The binder covers a surface of the target, a DUF7691 domain-containing protein from Micromonosporaceae, that runs from an arginine-rich helical face across a strand to a loop of aromatic and charged residues. It is a 69-residue minibinder that meets this surface mainly with its first two helices.

Target sequence: MGYGVMAYAVDIDKLVALCGSGDDRTRRAVSGRFRDRIQRLNDDLGWSNERGEPSVFTAINHLVLGEQPTLDGAMYGYAFKFLVEFSGRFLDNRPFYPCRSHYLSDTIDPELAALGAGIRMSGLIFGGAPVAFPSPDDFPAIGHWTAAQVAADAERLREASTIELKTISGWLDEAAATGRGVVGFYH

Starting binder sequence: MYFDYRHIEESAQELADWGQKEYSEGLEPEDRKIVLETIVDTVEDYKWEMGSSDPLYAQLVALRALLEQ

The two are predicted to dock like this:
Amino acid sequence: MGYGVMAYAVDIDKLVALCGSGDDRTRRAVSGRFRDRIQRLNDDLGWSNERGEPSVFTAINHLVLGEQPTLDGAMYGYAFKFLVEFSGRFLDNRPFYPCRSHYLSDTIDPELAALGAGIRMSGLIFGGAPVAFPSPDDFPAIGHWTAAQVAADAERLREASTIELKTISGWLDEAAATGRGVVGFYH
Amino acid sequence: MYFDYRHIEESAQELADWGQKEYSEGLEPEDRKIVLETIVDTVEDYKWEMGSSDPLYAQLVALRALLEQ
Repeated sequence: MGYGVMAYAVDIDKLVALCGSGDDRTRRAVSGRFRDRIQRLNDDLGWSNERGEPSVFTAINHLVLGEQPTLDGAMYGYAFKFLVEFSGRFLDNRPFYPCRSHYLSDTIDPELAALGAGIRMSGLIFGGAPVAFPSPDDFPAIGHWTAAQVAADAERLREASTIELKTISGWLDEAAATGRGVVGFYH
Repeated sequence: MYFDYRHIEESAQELADWGQKEYSEGLEPEDRKIVLETIVDTVEDYKWEMGSSDPLYAQLVALRALLEQ
């Protein structure tokens, strides 16, 4: 598998409110729904749950329950991705998987600018999560577009002519229809 | 695209497995609400992407109905 973008339309305000909420029912639901994937990720990255050591499960707990973020940034990055997947809608990423990150910054972003859009694909994967936690050293790279940015640019992309820009236009239309933003991951 | 298809299907199967397990174990009303909301948020997206004849769509619809009782 090559590297690529995974993007989700999500209610960013609700996501931000969940972090630090103390909502243990939602915390349990996230960890339960994604348990097998979280376990595989922990195993692949060498984070042992068997000995009670910190892992992505621990990072989910920290994010939702508002505990001090003392772990590896990658644990928080993947934990945050599961929070996004829990309530977000996965967007069609076909033109952006696989892709190199410089393709986004050197080719796609200038095309977005030419349409007068403020959003950038580089911002979607490197612009930072909407919630504060220690940044991953490497993967996943994280960024987001706010609901306001989505709403502002949806109309601007209606003139898109390339498959990549038409795909992004579809993302904006879908997210704007329900007042949502977009959170992106590159890994 | 190969990656997009696999993620959608894997995510829907994951949801169905989890929802069925939670239902079978007995749910407090607040937990039932969370599971139901998650399924409702996902089932129509899955139908749109994979089609209404997909067996996993039927499984999710049946689970939604159980949780709505």

All structures and binding outcomes here are computed, and none has been tested by experiment. Each mutant is made from the reference, the best design so far, and ranked against it. Edits are always in the binder.

## Mutant 1: E49K

Q: Binder E49, in helix 2, forms a salt bridge with target R89. What does reversing its charge with E49K do?

A: Computed binding goes up, and E49K is carried forward. The lysine gives up the salt bridge and hydrogen-bonds to the backbone of target F90. Its long, flexible side chain probably suits the job of reaching a backbone carbonyl.

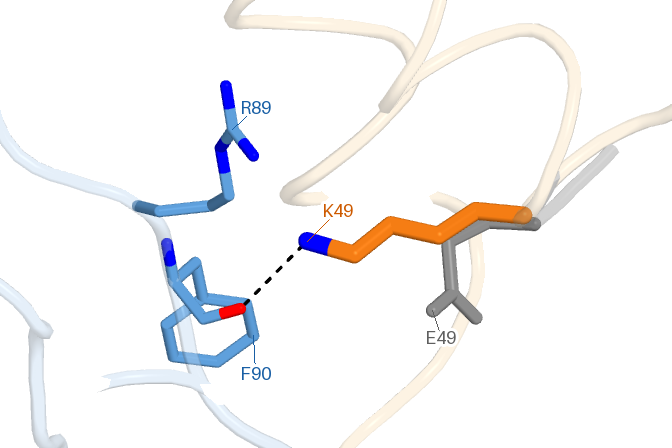
E49K beside target R89 and F90, with the old side chain gray, the new one orange and target residues blue. Throughout, dashed lines are the polar contacts of just the one model drawn; the text follows the consensus of the predictions, so the two can differ.

## Mutant 2: E30W

Q: In helix 2, binder E30 rests against target R25. How does E30W compare?

A: Predicted binding is weaker, so the reference stays. Tryptophan still touches R25, but binder D31 loses its packing and salt bridge with that arginine, and binder L15 loses contact with target R33. The bulky ring seems to disturb other contacts without replacing them.

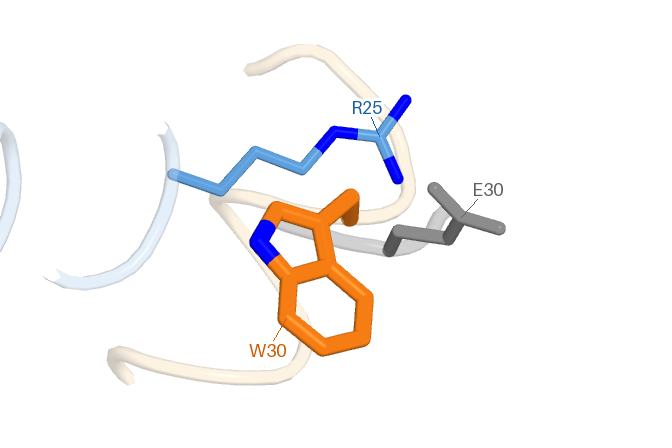
E30W next to target R25.

## Mutant 3: D41E

Q: Binder D41, in helix 2, has a backbone hydrogen bond with target R89. Does lengthening the acid through D41E matter?

A: Computed binding is about the same, and the edit is not kept. Glutamate forms salt bridges with target R89 and R180. Such pairs may gain little because charged groups must give up water and mobility to form them.

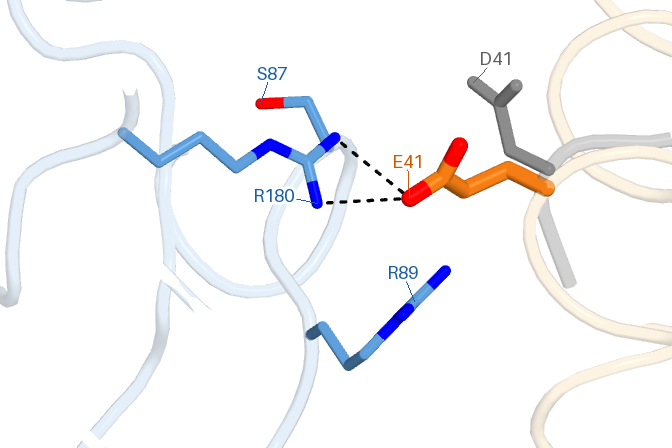
D41E with target S87, R89 and R180.

## Mutant 4: F3Y+D31N

Q: Binder F3, early in helix 1, lies against target L91, D92 and R94. Binder D31, in helix 2, touches target R25 and pairs with its charge. What follows from F3Y+D31N?

A: This mutant is far less likely to bind, by the model, and is set aside. Tyrosine finds no lasting contact, while asparagine stays against R25 with a hydrogen bond in place of the salt bridge. The added hydroxyl, the missing charge or both could be responsible.

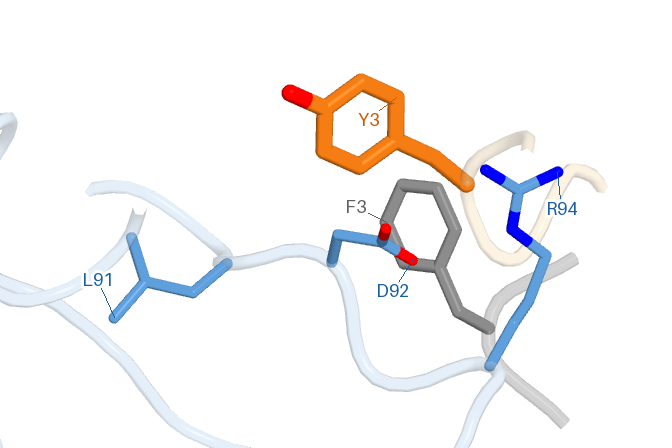
F3Y with target L91, D92 and R94, the old binder laid onto the new pose.

## Mutant 5: E28W+K49E

Q: Binder loop residue E28 only grazes target R25, and binder K49 bonds to the backbone of target F90. How does E28W+K49E fare?

A: Computed binding goes down sharply, and neither edit is kept. The model cannot place the binder reliably, so there are no new contacts to read. Undoing E49K probably costs something, and the tryptophan may add to the loss.

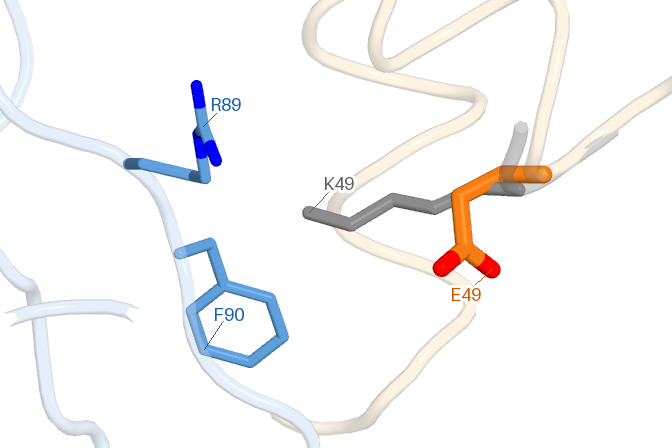
K49E near target R89 and F90.

## Mutant 6: E14R+K49A

Q: Binder E14, in helix 1, touches target F34 and R37 and forms a salt bridge with the latter. Binder K49 holds the backbone of target F90. What is expected of E14R+K49A?

A: It is expected to be a much weaker binder, and the reference stands. No dependable bound arrangement emerges. Arginine would face the like charge of R37, and alanine cannot make the lysine's hydrogen bond, but their separate costs are unknown.

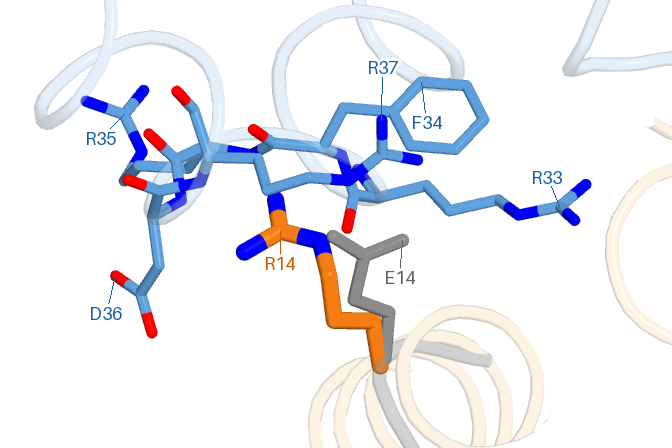
E14R laid onto the earlier design's pose, with target R33, F34, R35, D36 and R37.

## Mutant 7: F3Y+E14Q

Q: Binder F3 sits on target L91, D92 and R94, while binder E14 touches target F34 and pairs with R37. What happens with F3Y+E14Q?

A: Predicted binding is far weaker, and both edits are dropped. Tyrosine merely brushes target N93 and Y97. Glutamine touches and hydrogen-bonds to R37, without the salt bridge or F34 contact. Both mutants containing F3Y fare badly, which casts suspicion on it, though neither isolates it.

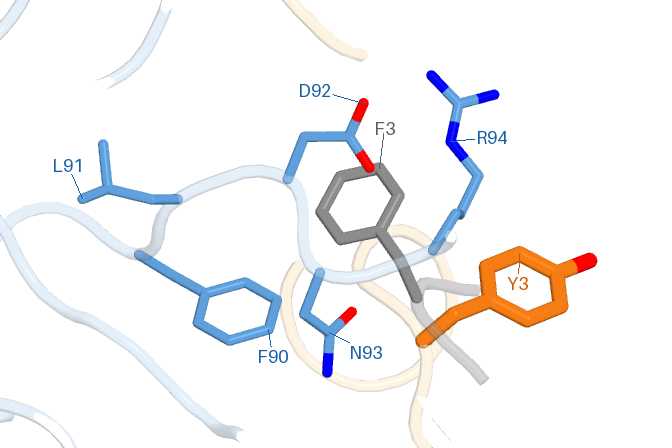
F3Y beside target F90, L91, D92, N93 and R94.

## Mutant 8: E14W

Q: E14W puts a large aromatic where the binder's glutamate meets target F34 and R37. What is its effect alone?

A: By the model, the mutant is much less likely to bind, so E14 stays. The binder's placement becomes uncertain. Lost charge pairing with R37 would fit all three replacements of E14, although bulk may also matter here.

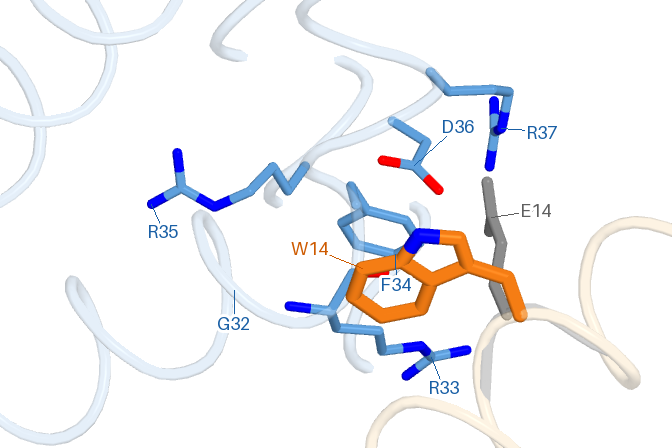
E14W laid onto the earlier design's pose, with target residues G32 through R37.

## Mutant 9: D4F

Q: Binder D4, in helix 1, has no consistent target contact in the reference. What does D4F change?

A: Computed binding goes up greatly, and D4F joins E49K in the reference. The ring settles against target F90, L91, D92 and R94. Binder Y2 and Y5 also gain packing with R94, and binder F3 with target M6. A nonpolar ring probably anchors this end of the helix on the target loop, helping its neighbors engage.

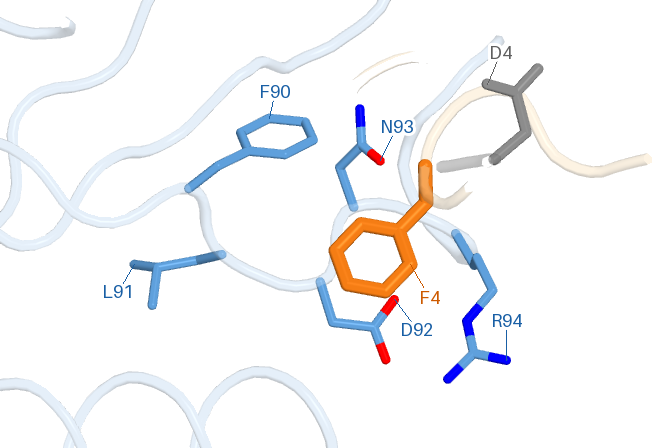
D4F with target F90, L91, D92, N93 and R94.

## Mutant 10: F3V

Q: Binder F3 now contacts target M6 and Y97. How does the smaller side chain of F3V do?

A: Predicted binding is essentially unchanged, and F3 is retained. Valine keeps the Y97 contact but no longer reaches M6. With binder F4 on the loop, a small hydrophobic residue appears sufficient at position 3.

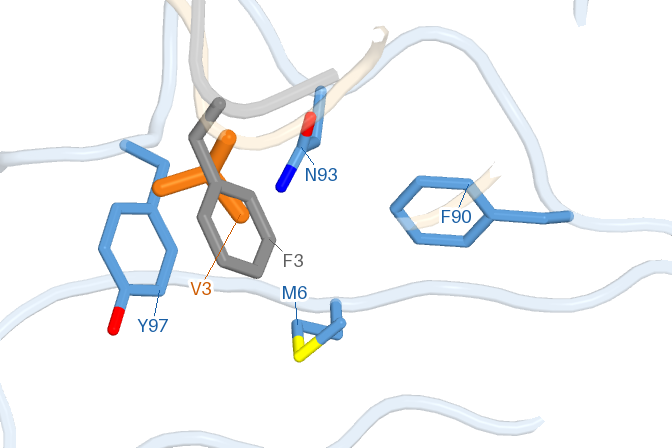
F3V among target M6, F90, N93 and Y97.

## Mutant 11: L15Y

Q: Binder L15, in helix 1, leans on target R33. What comes of L15Y?

A: The mutant is about as likely to bind, by the model, and is not adopted. Tyrosine keeps the R33 contact and hydrogen-bonds to the backbone of target E85. New polar contacts elsewhere involve target R33 and E174, but contacts with target G32 and F34 and a hydrogen bond to target R94 disappear. The gains and losses plausibly cancel.

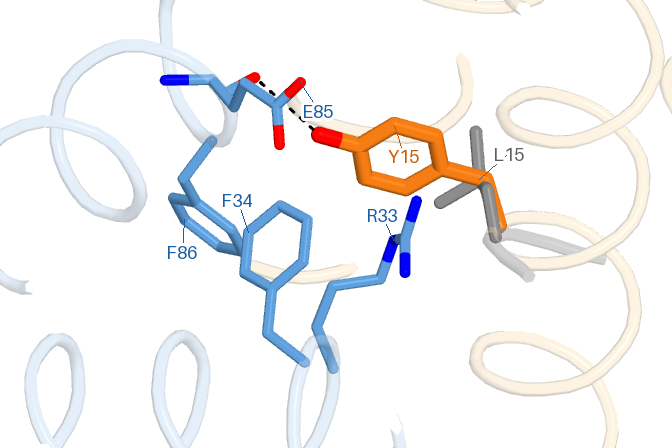
L15Y with target R33, F34, E85 and F86.

## Mutant 12: Y2F

Q: Binder Y2, in the opening loop, lies against target R94. Does removing its hydroxyl with Y2F make a difference?

A: Computed binding holds about level, leaving the reference as it is. Phenylalanine touches R94 as well, suggesting that the hydroxyl contributes little.

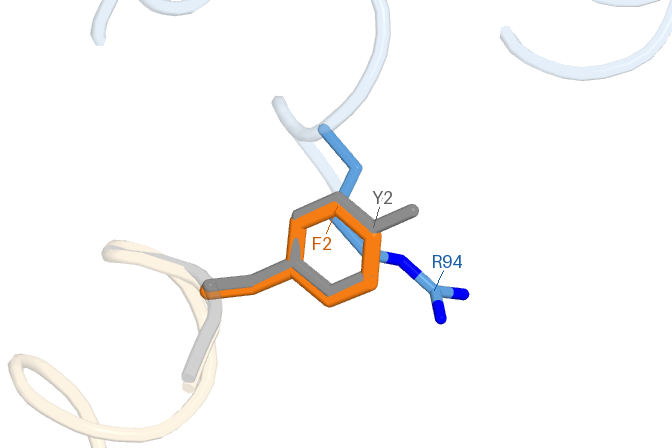
Y2F beside target R94.

## Mutant 13: L15A+A16L

Q: In helix 1, binder L15 touches target R33, and binder A16 has no regular target partner. How does L15A+A16L rank?

A: It is expected to be a stronger binder, and both edits enter the reference. Alanine hardly reaches R33, and the new leucine makes no stable target contact. The salt bridge to target R89 passes from binder D45 to E44, and binder K49 pairs with target E174. The helices may settle differently, but contacts at the edited positions do not explain the gain, and neither edit can be credited alone.

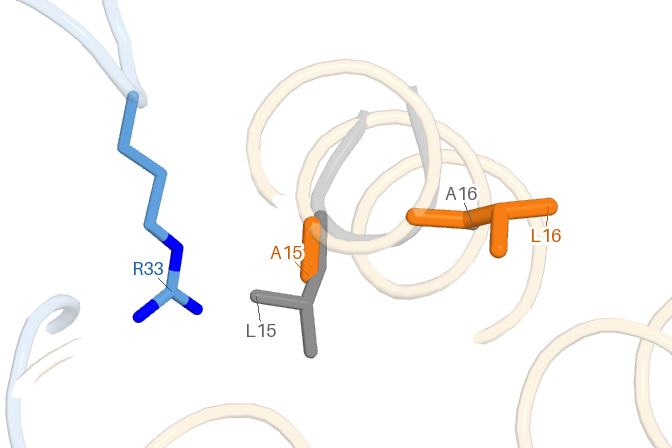
L15A+A16L with target R33.

## Mutant 14: D31Y

Q: Binder D31 has both packing and a salt bridge with target R25. What is the result of D31Y?

A: Predicted binding stays much the same, and D31 remains. Tyrosine spreads over target R25, R28 and A29. Binder E22 gains a salt bridge with R28, and binder E14 shifts its packing from target F34 to R37. These contacts may make up for the lost charge pair.

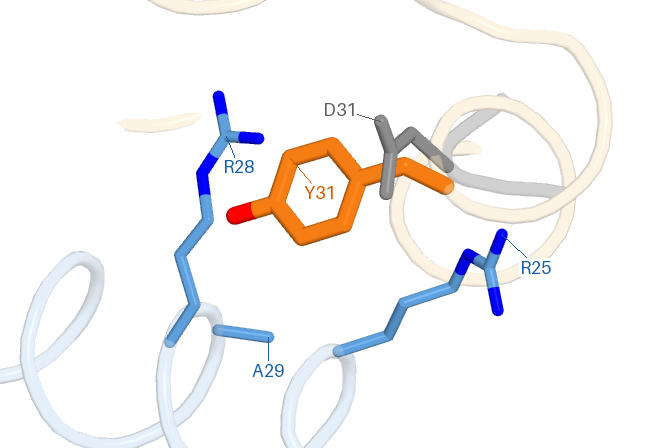
D31Y with target R25, R28 and A29.

## Mutant 15: Y2S

Q: Y2S removes the ring of binder Y2, which rests on target R94. How does the prediction respond?

A: Computed binding scarcely moves, and the reference keeps Y2. Serine still touches R94, so this position does not seem to need an aromatic side chain.

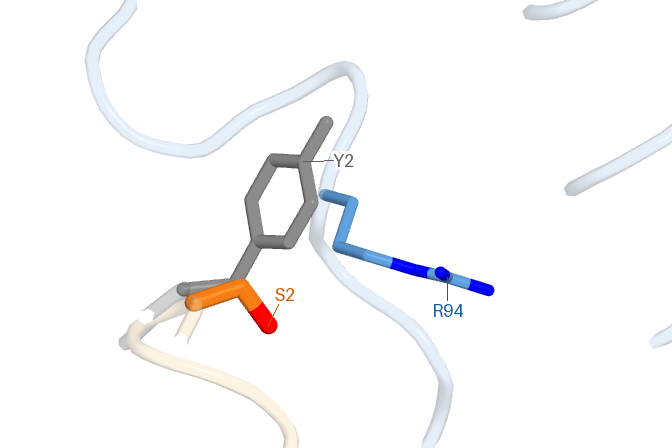
Y2S next to target R94.

## Mutant 16: F4Y

Q: Binder F4 nestles against target F90, L91, D92 and R94. What does adding a hydroxyl with F4Y do?

A: The mutant is expected to bind about equally well, and F4 stays. Tyrosine contacts the same residues, although binder I8 loses target F90 and binder K49 loses its salt bridge to target E174. The shared aromatic ring is probably what counts.

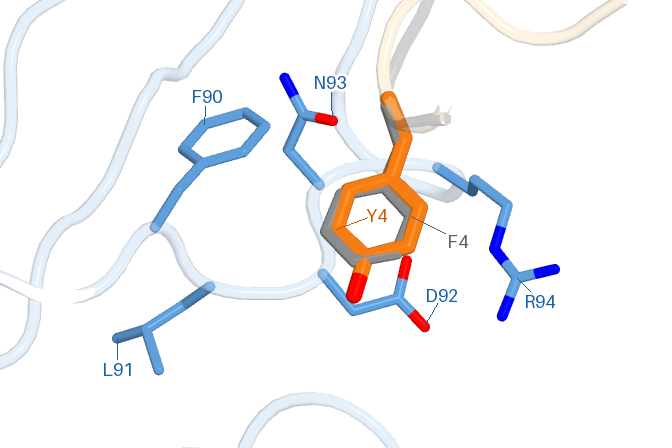
F4Y beside target F90, L91, D92, N93 and R94.

## Mutant 17: F4D

Q: F4D puts the starting aspartate back in place of the ring lying on target F90, L91, D92 and R94. How does it fare in the present reference?

A: Predicted binding is weaker, so the edit is dropped. Aspartate touches F90 and R94, forms a salt bridge with R94 and has a backbone hydrogen bond with target N93, but sits near the like charge of D92. Binder Y2 loses R94, and binder F3 loses target M6. Repulsion and reduced packing likely outweigh the polar gains, which include salt bridges elsewhere.

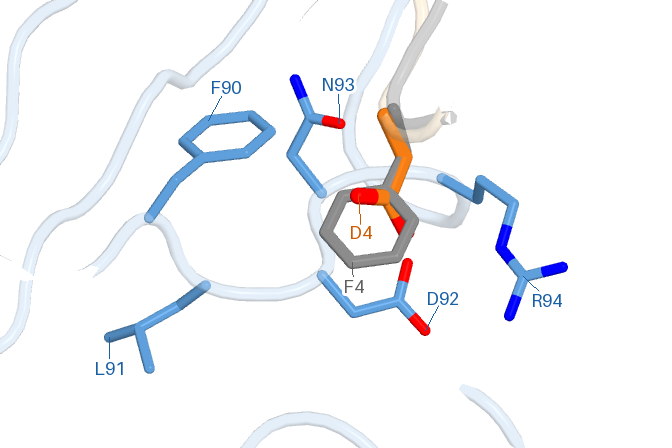
F4D with target F90, L91, D92, N93 and R94.

## Mutant 18: Y2D+H7Y

Q: Binder Y2 touches target R94. Binder H7, in helix 1, contacts target M6 and F90 and hydrogen-bonds to target Y8. Where does Y2D+H7Y land?

A: Computed binding is roughly unchanged, and neither edit is carried forward. Aspartate stays against R94 and adds a salt bridge. Tyrosine preserves the histidine's contacts, adding packing with Y8 and a hydrogen bond to target E85. The contacts do not explain why these additions bring no gain.

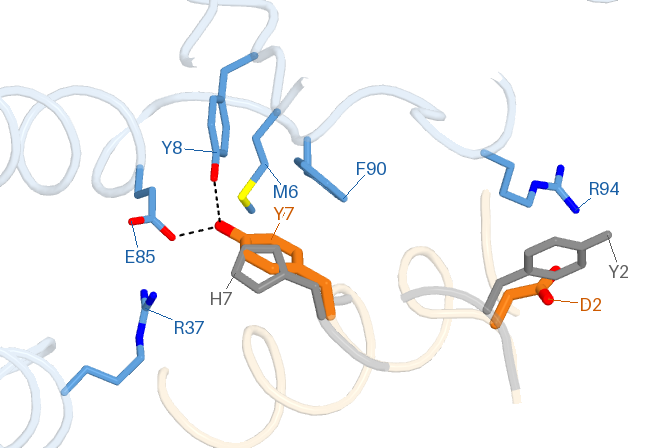
Y2D+H7Y with target M6, Y8, R37, E85, F90 and R94.

## The resulting design

The best design overall is mutant 13, which carries D4F+L15A+A16L+E49K. Its predicted binding is far stronger than that of the start, and its interface is modelled with confidence.

Final binder sequence: MYFFYRHIEESAQEALDWGQKEYSEGLEPEDRKIVLETIVDTVEDYKWKMGSSDPLYAQLVALRALLEQ

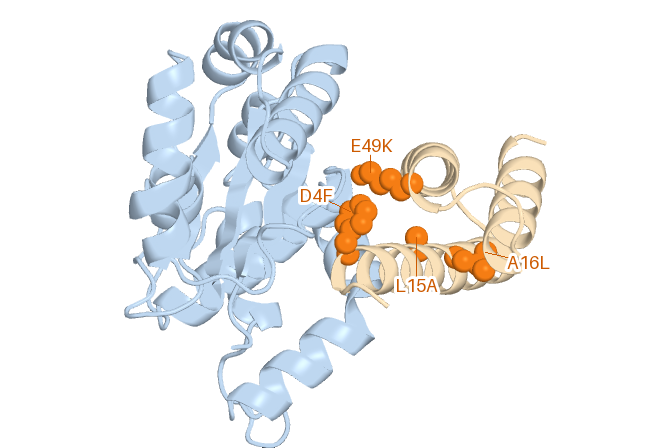
The whole final complex, with the target pale blue, the binder pale orange and side chains that differ from the start as orange spheres.

The predictions most clearly favor an aromatic ring, phenylalanine or tyrosine, at binder position 4, against target F90, L91, D92 and R94. Binder F3, H7 and I8 extend the packing around target F90, and binder Y5 holds target R94. With that ring present, binder position 3 accepts valine, and position 2 tolerates varied side chains.

On the target's helical face, the model favors glutamate at binder position 14, paired with target R37. Binder W18, I34 and T38 supply packing there, though no mutant tests them. Binder E30 and D31 pair with target R25, and tyrosine serves about as well at position 31. Lysine is preferred at binder position 49, where it reaches the backbone of target F90 and the charge of target E174. Alanine and leucine at binder positions 15 and 16 are favored as a pair.

The predictions argue against aspartate at binder position 4 and tryptophan at 14 or 30. F3Y, E14R, E14Q, E28W, D31N and K49A also call for caution, though each appears only alongside another edit. Extra salt bridges or hydrogen bonds often leave computed binding unchanged, so the modelled priorities are aromatic packing on the target loop, an acid facing target R37 and a lysine within reach of the target F90 backbone.